Interviewer: How does an antibody grip an exposed sheet where greasy side chains lie among charged and polar ones? That is the problem posed by this site on a WGR domain-containing protein from Herbaspirillum.

The target sequence is MKKIEFNGYLIVYLTDNLFGRWRGSFAVLKNRAEVSRGSLPLQARSAEDAESELLAAAKRCMAHPLAA

The starting antibody Fv, numbered sequentially along each chain, is VH: EVQLLESGGGLVQPGGSLRLSCAASGFTSSTDTMSWVRQAPGKGLEWVSSIIEFFGFIYYADSVKGRFTISRDNSKNTLYLQMNSLRAEDTAVYYCAREREDFDDDNYFSVVWGQGTTVTVSS VL: QAVLTQPASLSASPGASASLTCTLRSGINVGSYYIYWYQQKPGSPPQYLLRYKSDSNKQQGSGVPSRFSGSKDASANAGILLISGLQSEDEADYYCMIKHNNLWVFGGGTKLTVL

Backbone model:
């Protein structure tokens, strides 16, 4: 799994394209506690674009702390 | 330190079923990657399946898709492999493995292997 | 063809070094992957040795001697396991592995003989 720090949060995530479409899952952590998470299909056509799309979704959850 | 112990292997006829168990002694986490890897007699290692429960992702080798199902039971700290429609080519020693990463330490990575359980598919 | 290719066997003398290669097929680039290395002795489960992606992205297994190290040869599209100061107990089978699209792919293994 992959991780990135953003604005004092830790985003842990994973993407794949094993079922004919990119999909991803993430969790947003603060001080080792889960703040939010999400799982979603992705519109991306490459691994790089899939990660960018997923991270954008994770960052929206930080601005709007919606349950995933 | 976690230890892994596989069980449930045995002799079974082609078309039969077995369920393998991998009991973990010690702490496990939903962020661990739990995997099954097999080794046919005199052959190399072949990955079978992995589960990353934290993300809800499950993966299978093409050779076992539709016949094998990986699962975890967190109340028993146990990994399972349900094997259906068994074939002679499924004959192997089956190992479970646990991989752990630490969200707070990018240099932390740990792998533990079990001792294996033997599955023989023969008439 | 095969995703990972390892030579079937390699021999080296005690005290020498052995360089075990793990070559990725064309179309996948060794630079993008952690190369995982495992040791297996007869009758025993595999043991994790190390993983290597770069000098800043590597990890040594617990209790694995520093004489085991990972590297890459980009021109050969290969991961390398270097064993220096070979000892008789280093005689074993060695497997490389990558995670390609989150699927594990093992090499065929190299039998190292220490003469």
């Amino acid at each position: 799994m992959k991780k990135i720090e953003f604005n004092g949060y830790l985003i842990v995530y994973l993407t794949d394209n094993l079922f004919g479409r990119w999909r991803g899952s993430f969790a947003v952590l603060k001080n080792r506690a889960e703040v939010s998470r999400g799982s979603l299909p992705l519109q991306a056509r490459s691994a790089e674009d899939a990660e960018s799309e997923l991270l954008a979704a994770a960052k929206r959850c930080m601005a709007h702390p919606l349950a995933a | 330190e976690v230890q892994l112990l596989e069980s449930g292997g045995g002799l079974v006829q082609p078309g039969g079923s077995l369920r393998l168990s991998c009991a973990a002694s010690g702490f496990t986490s939903s962020t661990d990657t739990m995997s099954w890897v097999r080794q046919a007699p005199g052959k190399g290692l072949e990955w079978v399946s992995s589960i990353i429960e934290f993300f809800g992702f499950i993966y299978y080798a093409d050779s076992v898709k539709g016949r094998f199902t990986i699962s975890r039971d967190n109340s028993k700290n146990t990994l399972y492999l349900q094997m259906n429609s068994l074939r002679a080519e499924d004959t192997a020693v089956y190992y479970c493995a646990r991989e752990r990463e630490d969200f707070d330490d990018d240099n932390y990575f740990s792998v533990v292997w079990g001792q294996g359980t033997t599955v023989t598919v023969s008439s | 063809q095969a995703v990972l290719t390892q030579p079937a066997s390699l021999s080296a003398s005690p005290g020498a070094s052995a360089s075990l290669t793990c070559t990725l097929r064309s179309g996948i680039n060794v630079g993008s992957y952690y190369i995982y290395w495992y040791q297996q002795k007869p009758g025993s489960p595999p043991q994790y040795l190390l993983r290597y992606k770069s000098d800043s992205n590597k990890q040594q297994g617990s209790g694995v001697p520093s004489r085991f190290s990972g590297s890459k040869d980009a021109s050969a599209n290969a991961g390398i396991l270097l064993i220096s100061g070979l000892q008789s107990e280093d005689e074993a089978d060695y497997y490389c592995m990558i995670k390609h699209n989150n699927l594990w792919v093992f090499g065929g293994g190299t039998k190292l003989t220490v003469l």

Designer: Every structure and binding effect here, however believable, is computed rather than measured. At the start, heavy-chain CDR-H2 lies across the target's strands, CDR-H3 reaches target K3 and R32, and light-chain CDR-L3 sits by target T15 and L18. Each design is compared with the baseline, the best so far.

Interviewer: What happens with heavy-chain F55Y and D102S?

Designer: The pair is predicted to destabilize the complex greatly. In the baseline, heavy-chain F55 nestles among target M1, V12, Y13, L14, S25 and F26, while heavy-chain D102 makes a backbone hydrogen bond to target K3. A hydroxyl may be unwelcome in that largely nonpolar patch, but there is no reliable pose, and the swaps cannot be separated.

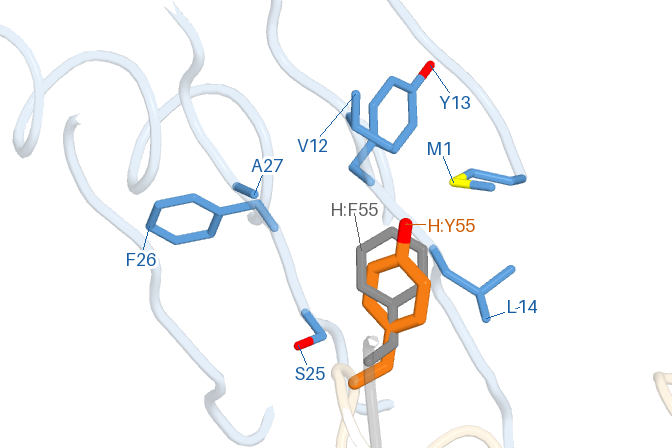
Heavy-chain F55Y, with the old side chain gray, the new one orange, and target residues including V12, L14 and S25 blue. Each close-up shows one of several predicted models, with close polar atoms joined by dashes; a bond that most other predictions lack is treated as absent in the text.

Interviewer: And heavy-chain D102S with D104Y?

Designer: This design is predicted to bind far better and becomes the baseline. In CDR-H3, Y104 gives up the aspartate's salt bridge to target R32 but rests against both R32 and L10, while heavy-chain S102 only grazes target K3. A ring plausibly suits the leucine and the arginine's hydrocarbon stem, though neither swap is tested alone.

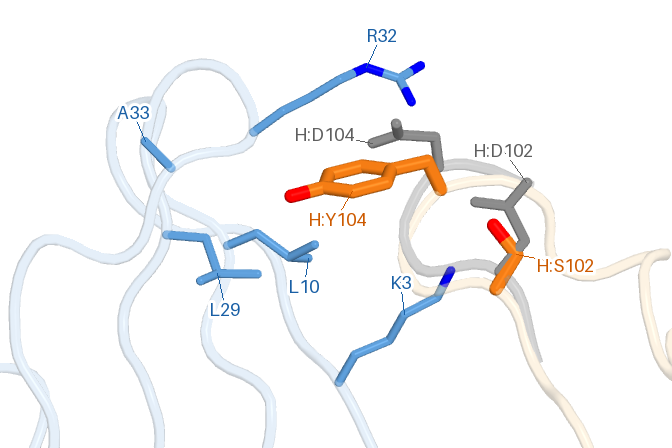
Heavy-chain D104Y and D102S beside target K3, L10, L29 and R32.

Interviewer: What about heavy-chain F54W, in CDR-H2?

Designer: Much worse binding is predicted. Tryptophan keeps the contact with target A27 and the backbone hydrogen bond to R37, and now leans on R37, but it leaves target V12. Neighbouring heavy-chain F55 loses its backbone hydrogen bond to target S25. The larger ring seems to fit the sheet less well.

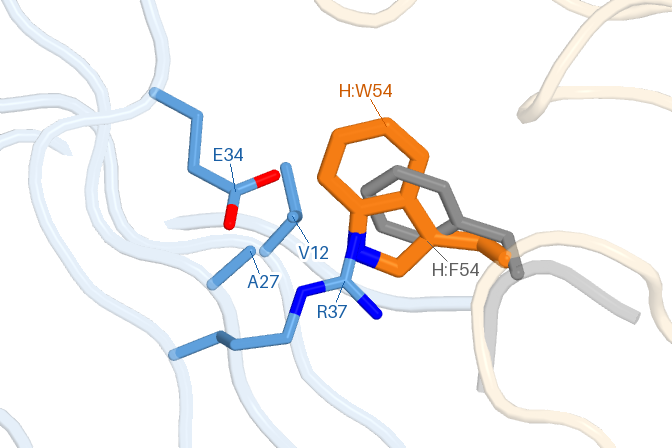
Heavy-chain F54W with target V12, A27, E34 and R37.

Interviewer: How does heavy-chain F55D fare?

Designer: It is predicted to destabilize the complex severely. No trustworthy pose emerges, but replacing the ring over target V12 and L14 with a carboxylate probably sacrifices packing and puts a charge where shedding water is costly.

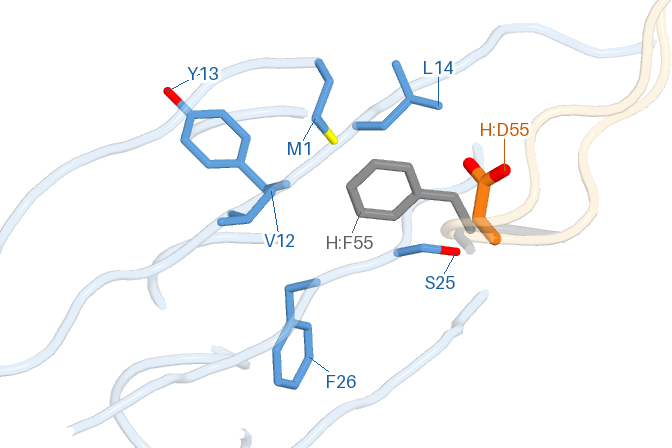
Heavy-chain F55D near target M1, V12, Y13 and L14.

Interviewer: And heavy-chain F54N?

Designer: That design is predicted to bind far worse. The backbone hydrogen bond to target R37 survives, but packing against target V12 and A27 disappears, and light-chain N102 loses its hydrogen bond to target T15. A small amide apparently cannot replace the ring's nonpolar surface.

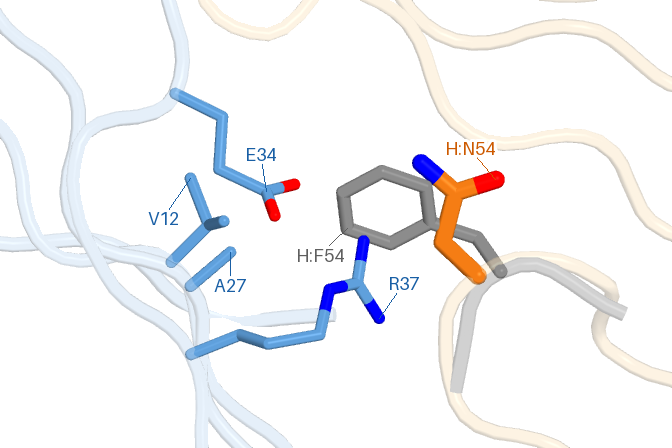
Heavy-chain F54N beside target V12, A27 and R37.

Interviewer: What comes of heavy-chain F103D with light-chain N102Y?

Designer: Together they are predicted to destabilize the complex sharply. In the baseline, heavy-chain F103 covers target M1, V12 and L29, and light-chain N102 hydrogen-bonds to the backbone of target T15. Charge on that greasy patch or bulk at the polar contact could be responsible; without a dependable pose, the cause stays open.

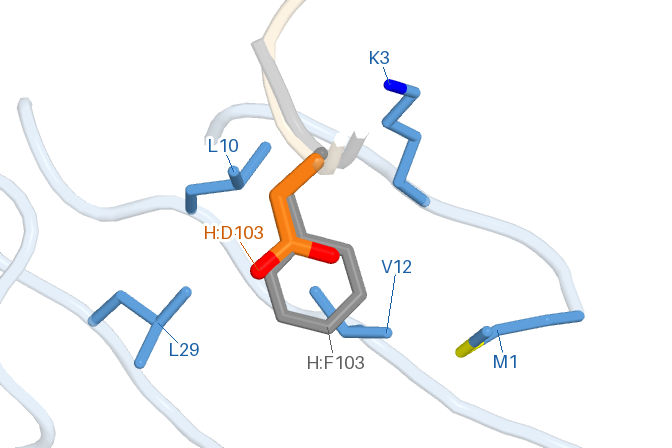
Heavy-chain F103D with target M1, K3, V12 and L29.

Interviewer: What does heavy-chain F55V do?

Designer: Binding is predicted to be much worse. Valine still touches target M1, L14 and S25 but no longer reaches V12 or Y13. Being hydrophobic seems insufficient here without the ring's size and shape.

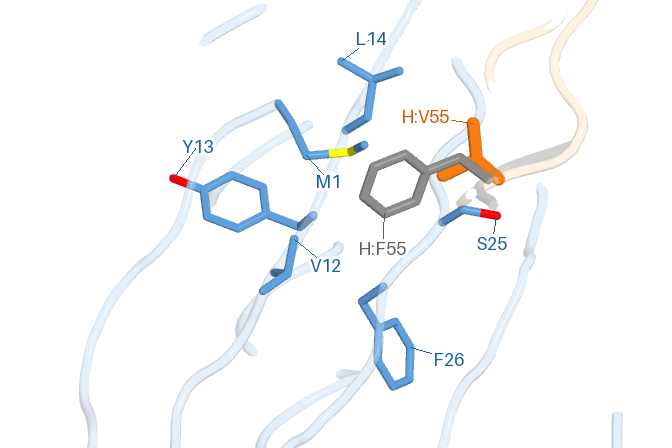
Heavy-chain F55V among target M1, V12, Y13, L14 and S25.

Interviewer: And heavy-chain V111D?

Designer: This swap is predicted to stabilize the complex, and it joins the baseline. Neither residue at this CDR-H3 position makes a lasting target contact. Elsewhere, heavy-chain I52 picks up target M1 and L14, and heavy-chain F54 picks up M1, while a hydrogen bond to target S25 and packing on G24 are lost. The effect may be indirect, through loop shape, but the contacts do not settle it.

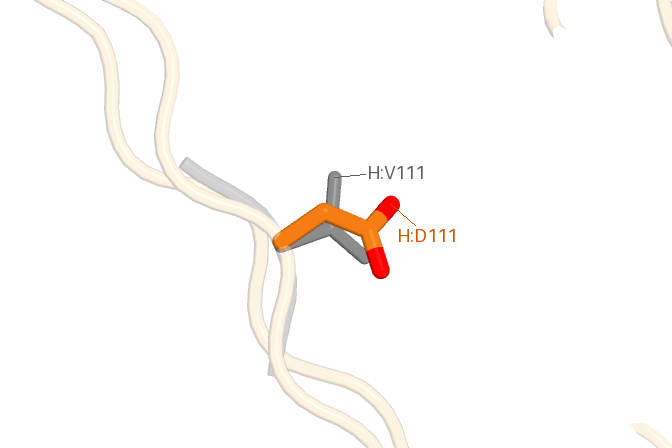
Heavy-chain V111D, with no target residue near enough to be drawn.

Interviewer: How about heavy-chain F55Y with D106N?

Designer: The design is predicted to bind far worse. It has no reliable pose to inspect. One swap adds a hydroxyl to a closely surrounded ring, and the other removes the charge that pairs with target K3, so either could hurt.

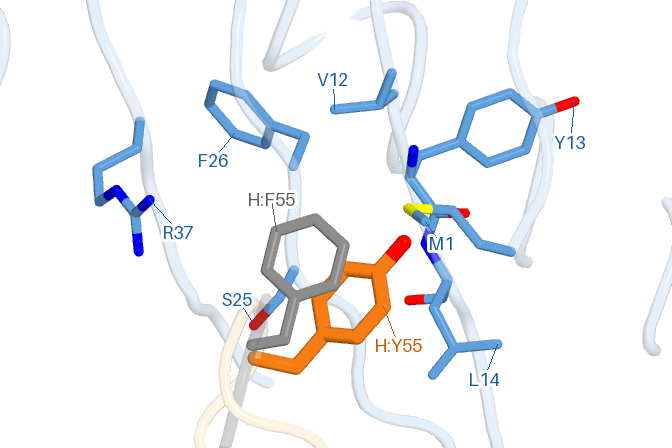
Heavy-chain F55Y with target V12, L14, S25 and R37.

Interviewer: And heavy-chain F103I with light-chain N102I?

Designer: The prediction is a strongly destabilized complex. Heavy-chain I103 retains the backbone hydrogen bond to target K3 but loses the ring's packing on M1, V12 and L29. Light-chain I102 trades the hydrogen bond to target T15 for contact with L14. Isoleucine may lack the reach for one role and the polarity for the other.

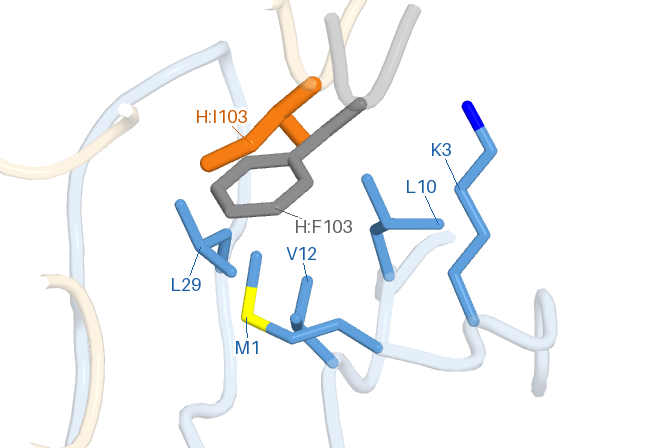
Heavy-chain F103I near target M1, K3, V12 and L29.

Interviewer: What about heavy-chain Y104L?

Designer: It is predicted to bind worse. Leucine stays against target R32 but misses L10, and heavy-chain F103 slips off target L29. This single swap suggests that the tyrosine's ability to span L10 and R32 is useful.

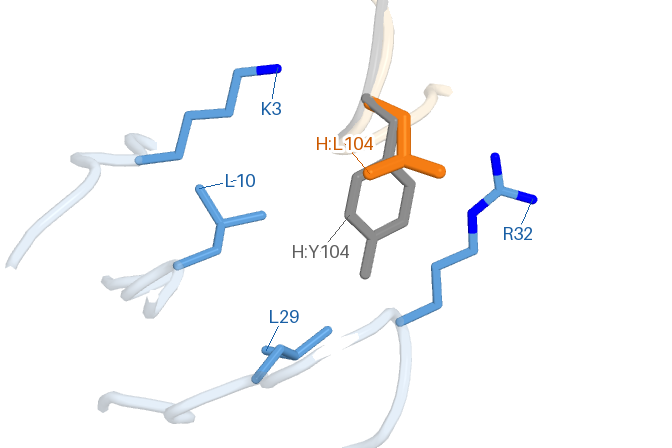
Heavy-chain Y104L beside target L10, L29 and R32.

Interviewer: What follows from heavy-chain F54L and F103Q?

Designer: They are predicted to destabilize the complex greatly. Heavy-chain L54 keeps target M1, V12 and A27 but stops packing against R37. Heavy-chain Q103 keeps target V12 and L29 but loses M1, and heavy-chain I52 comes away from the target. Both swapped positions retain their backbone hydrogen bonds, so the cost may lie in poorer nonpolar coverage.

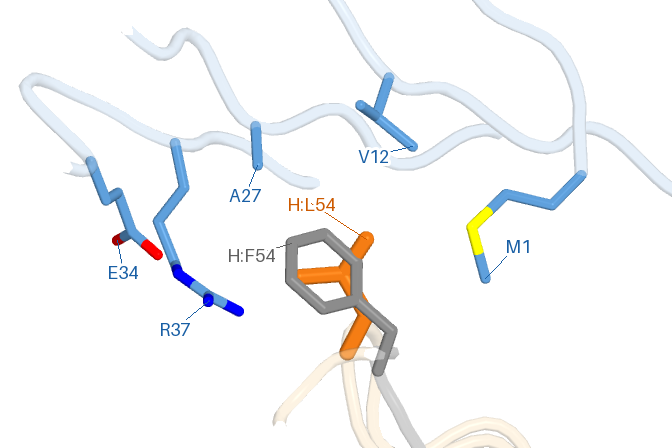
Heavy-chain F54L with target M1, V12, A27 and R37.

Interviewer: And heavy-chain F57Y with S102D?

Designer: Better binding is predicted, and both swaps enter the baseline. In CDR-H2, Y57 preserves the packing on target L14, D16, R23 and S25 and adds hydrogen bonds to the side chain and backbone of S25. The restored heavy-chain D102 forms a salt bridge with target R32, where serine only brushed target K3. Both polar groups find partners, so either may contribute.

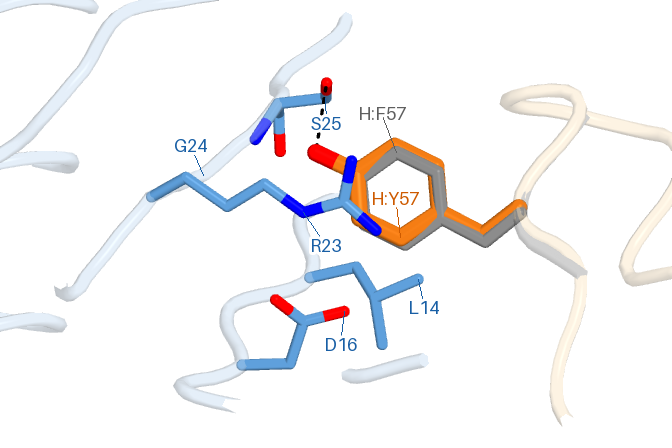
Heavy-chain F57Y with target L14, D16, R23 and S25.

Interviewer: How do heavy-chain F54D and Y57S fare?

Designer: This design is predicted to bind much worse. Heavy-chain D54 holds only its backbone hydrogen bond to target R37. Heavy-chain S57 touches only target L14 and loses the bonds to S25, presumably because its hydroxyl sits on too short a side chain. The loss of either ring could matter.

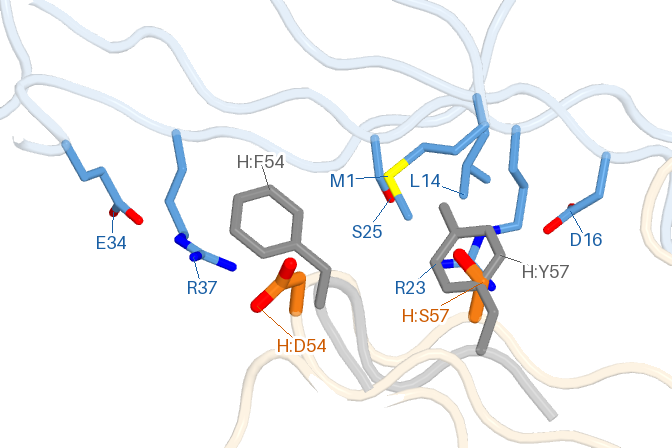
Heavy-chain Y57S and F54D near target L14, R23, S25 and R37.

Interviewer: And heavy-chain F54Y with F55A?

Designer: The pair is predicted to destabilize the complex heavily. Each new residue touches only target M1, so their contacts with target V12, A27 and R37 vanish, and heavy-chain Y57 loses its bond to the side chain of target S25. Alanine probably leaves a gap over the sheet, though the tyrosine may share the blame.

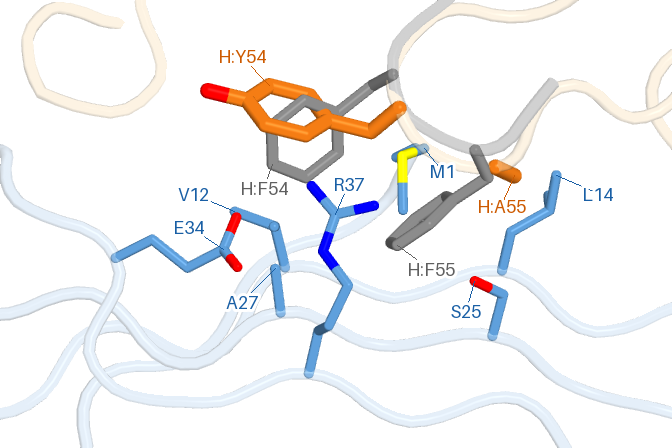
Heavy-chain F55A and F54Y with target M1, V12, A27 and R37.

Interviewer: Which design comes out best overall?

Designer: The one carrying heavy-chain F57Y, D104Y and V111D, with D102 as it is at the start. It is predicted to bind far better than the starting antibody, and its modelled interface is confident.

Its sequence is VH: EVQLLESGGGLVQPGGSLRLSCAASGFTSSTDTMSWVRQAPGKGLEWVSSIIEFFGYIYYADSVKGRFTISRDNSKNTLYLQMNSLRAEDTAVYYCAREREDFYDDNYFSDVWGQGTTVTVSS VL: QAVLTQPASLSASPGASASLTCTLRSGINVGSYYIYWYQQKPGSPPQYLLRYKSDSNKQQGSGVPSRFSGSKDASANAGILLISGLQSEDEADYYCMIKHNNLWVFGGGTKLTVL

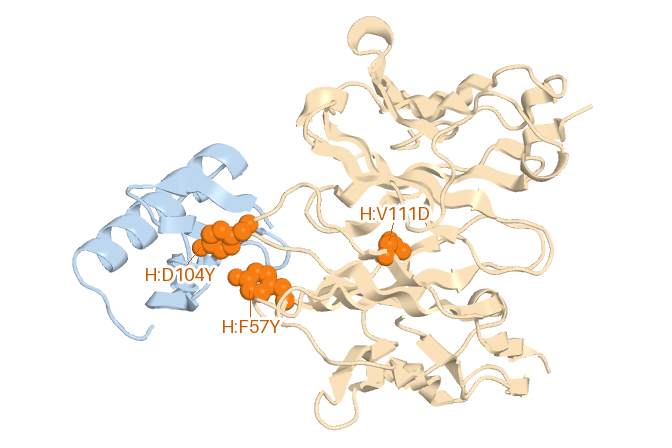
The whole final complex, with the target pale blue, the binder pale orange, and side chains that differ from the start as orange spheres.

Interviewer: So what does this target want from a binder?

Designer: The predictions favor phenylalanines at heavy-chain 54, 55 and 103, covering the nonpolar patch around target M1, V12, L14 and A27. The case is firmest at 54 and 55, since 103 changes only alongside other swaps. Beside that core, they favor tyrosines that both pack and hydrogen-bond: heavy-chain Y57 at target S25, and heavy-chain Y104 across target L10, L29 and R32.

The favored design also pairs heavy-chain D102 and D106 with target R32 and K3, heavy-chain Y59 with target D16, and light-chain N102 with target T15, though none of these is tested alone. Away from the contact surface, aspartate is preferred to valine at heavy-chain 111. Above all, the predictions argue against shrinking the core rings, putting charged or polar groups in their place, or enlarging heavy-chain 54 to tryptophan.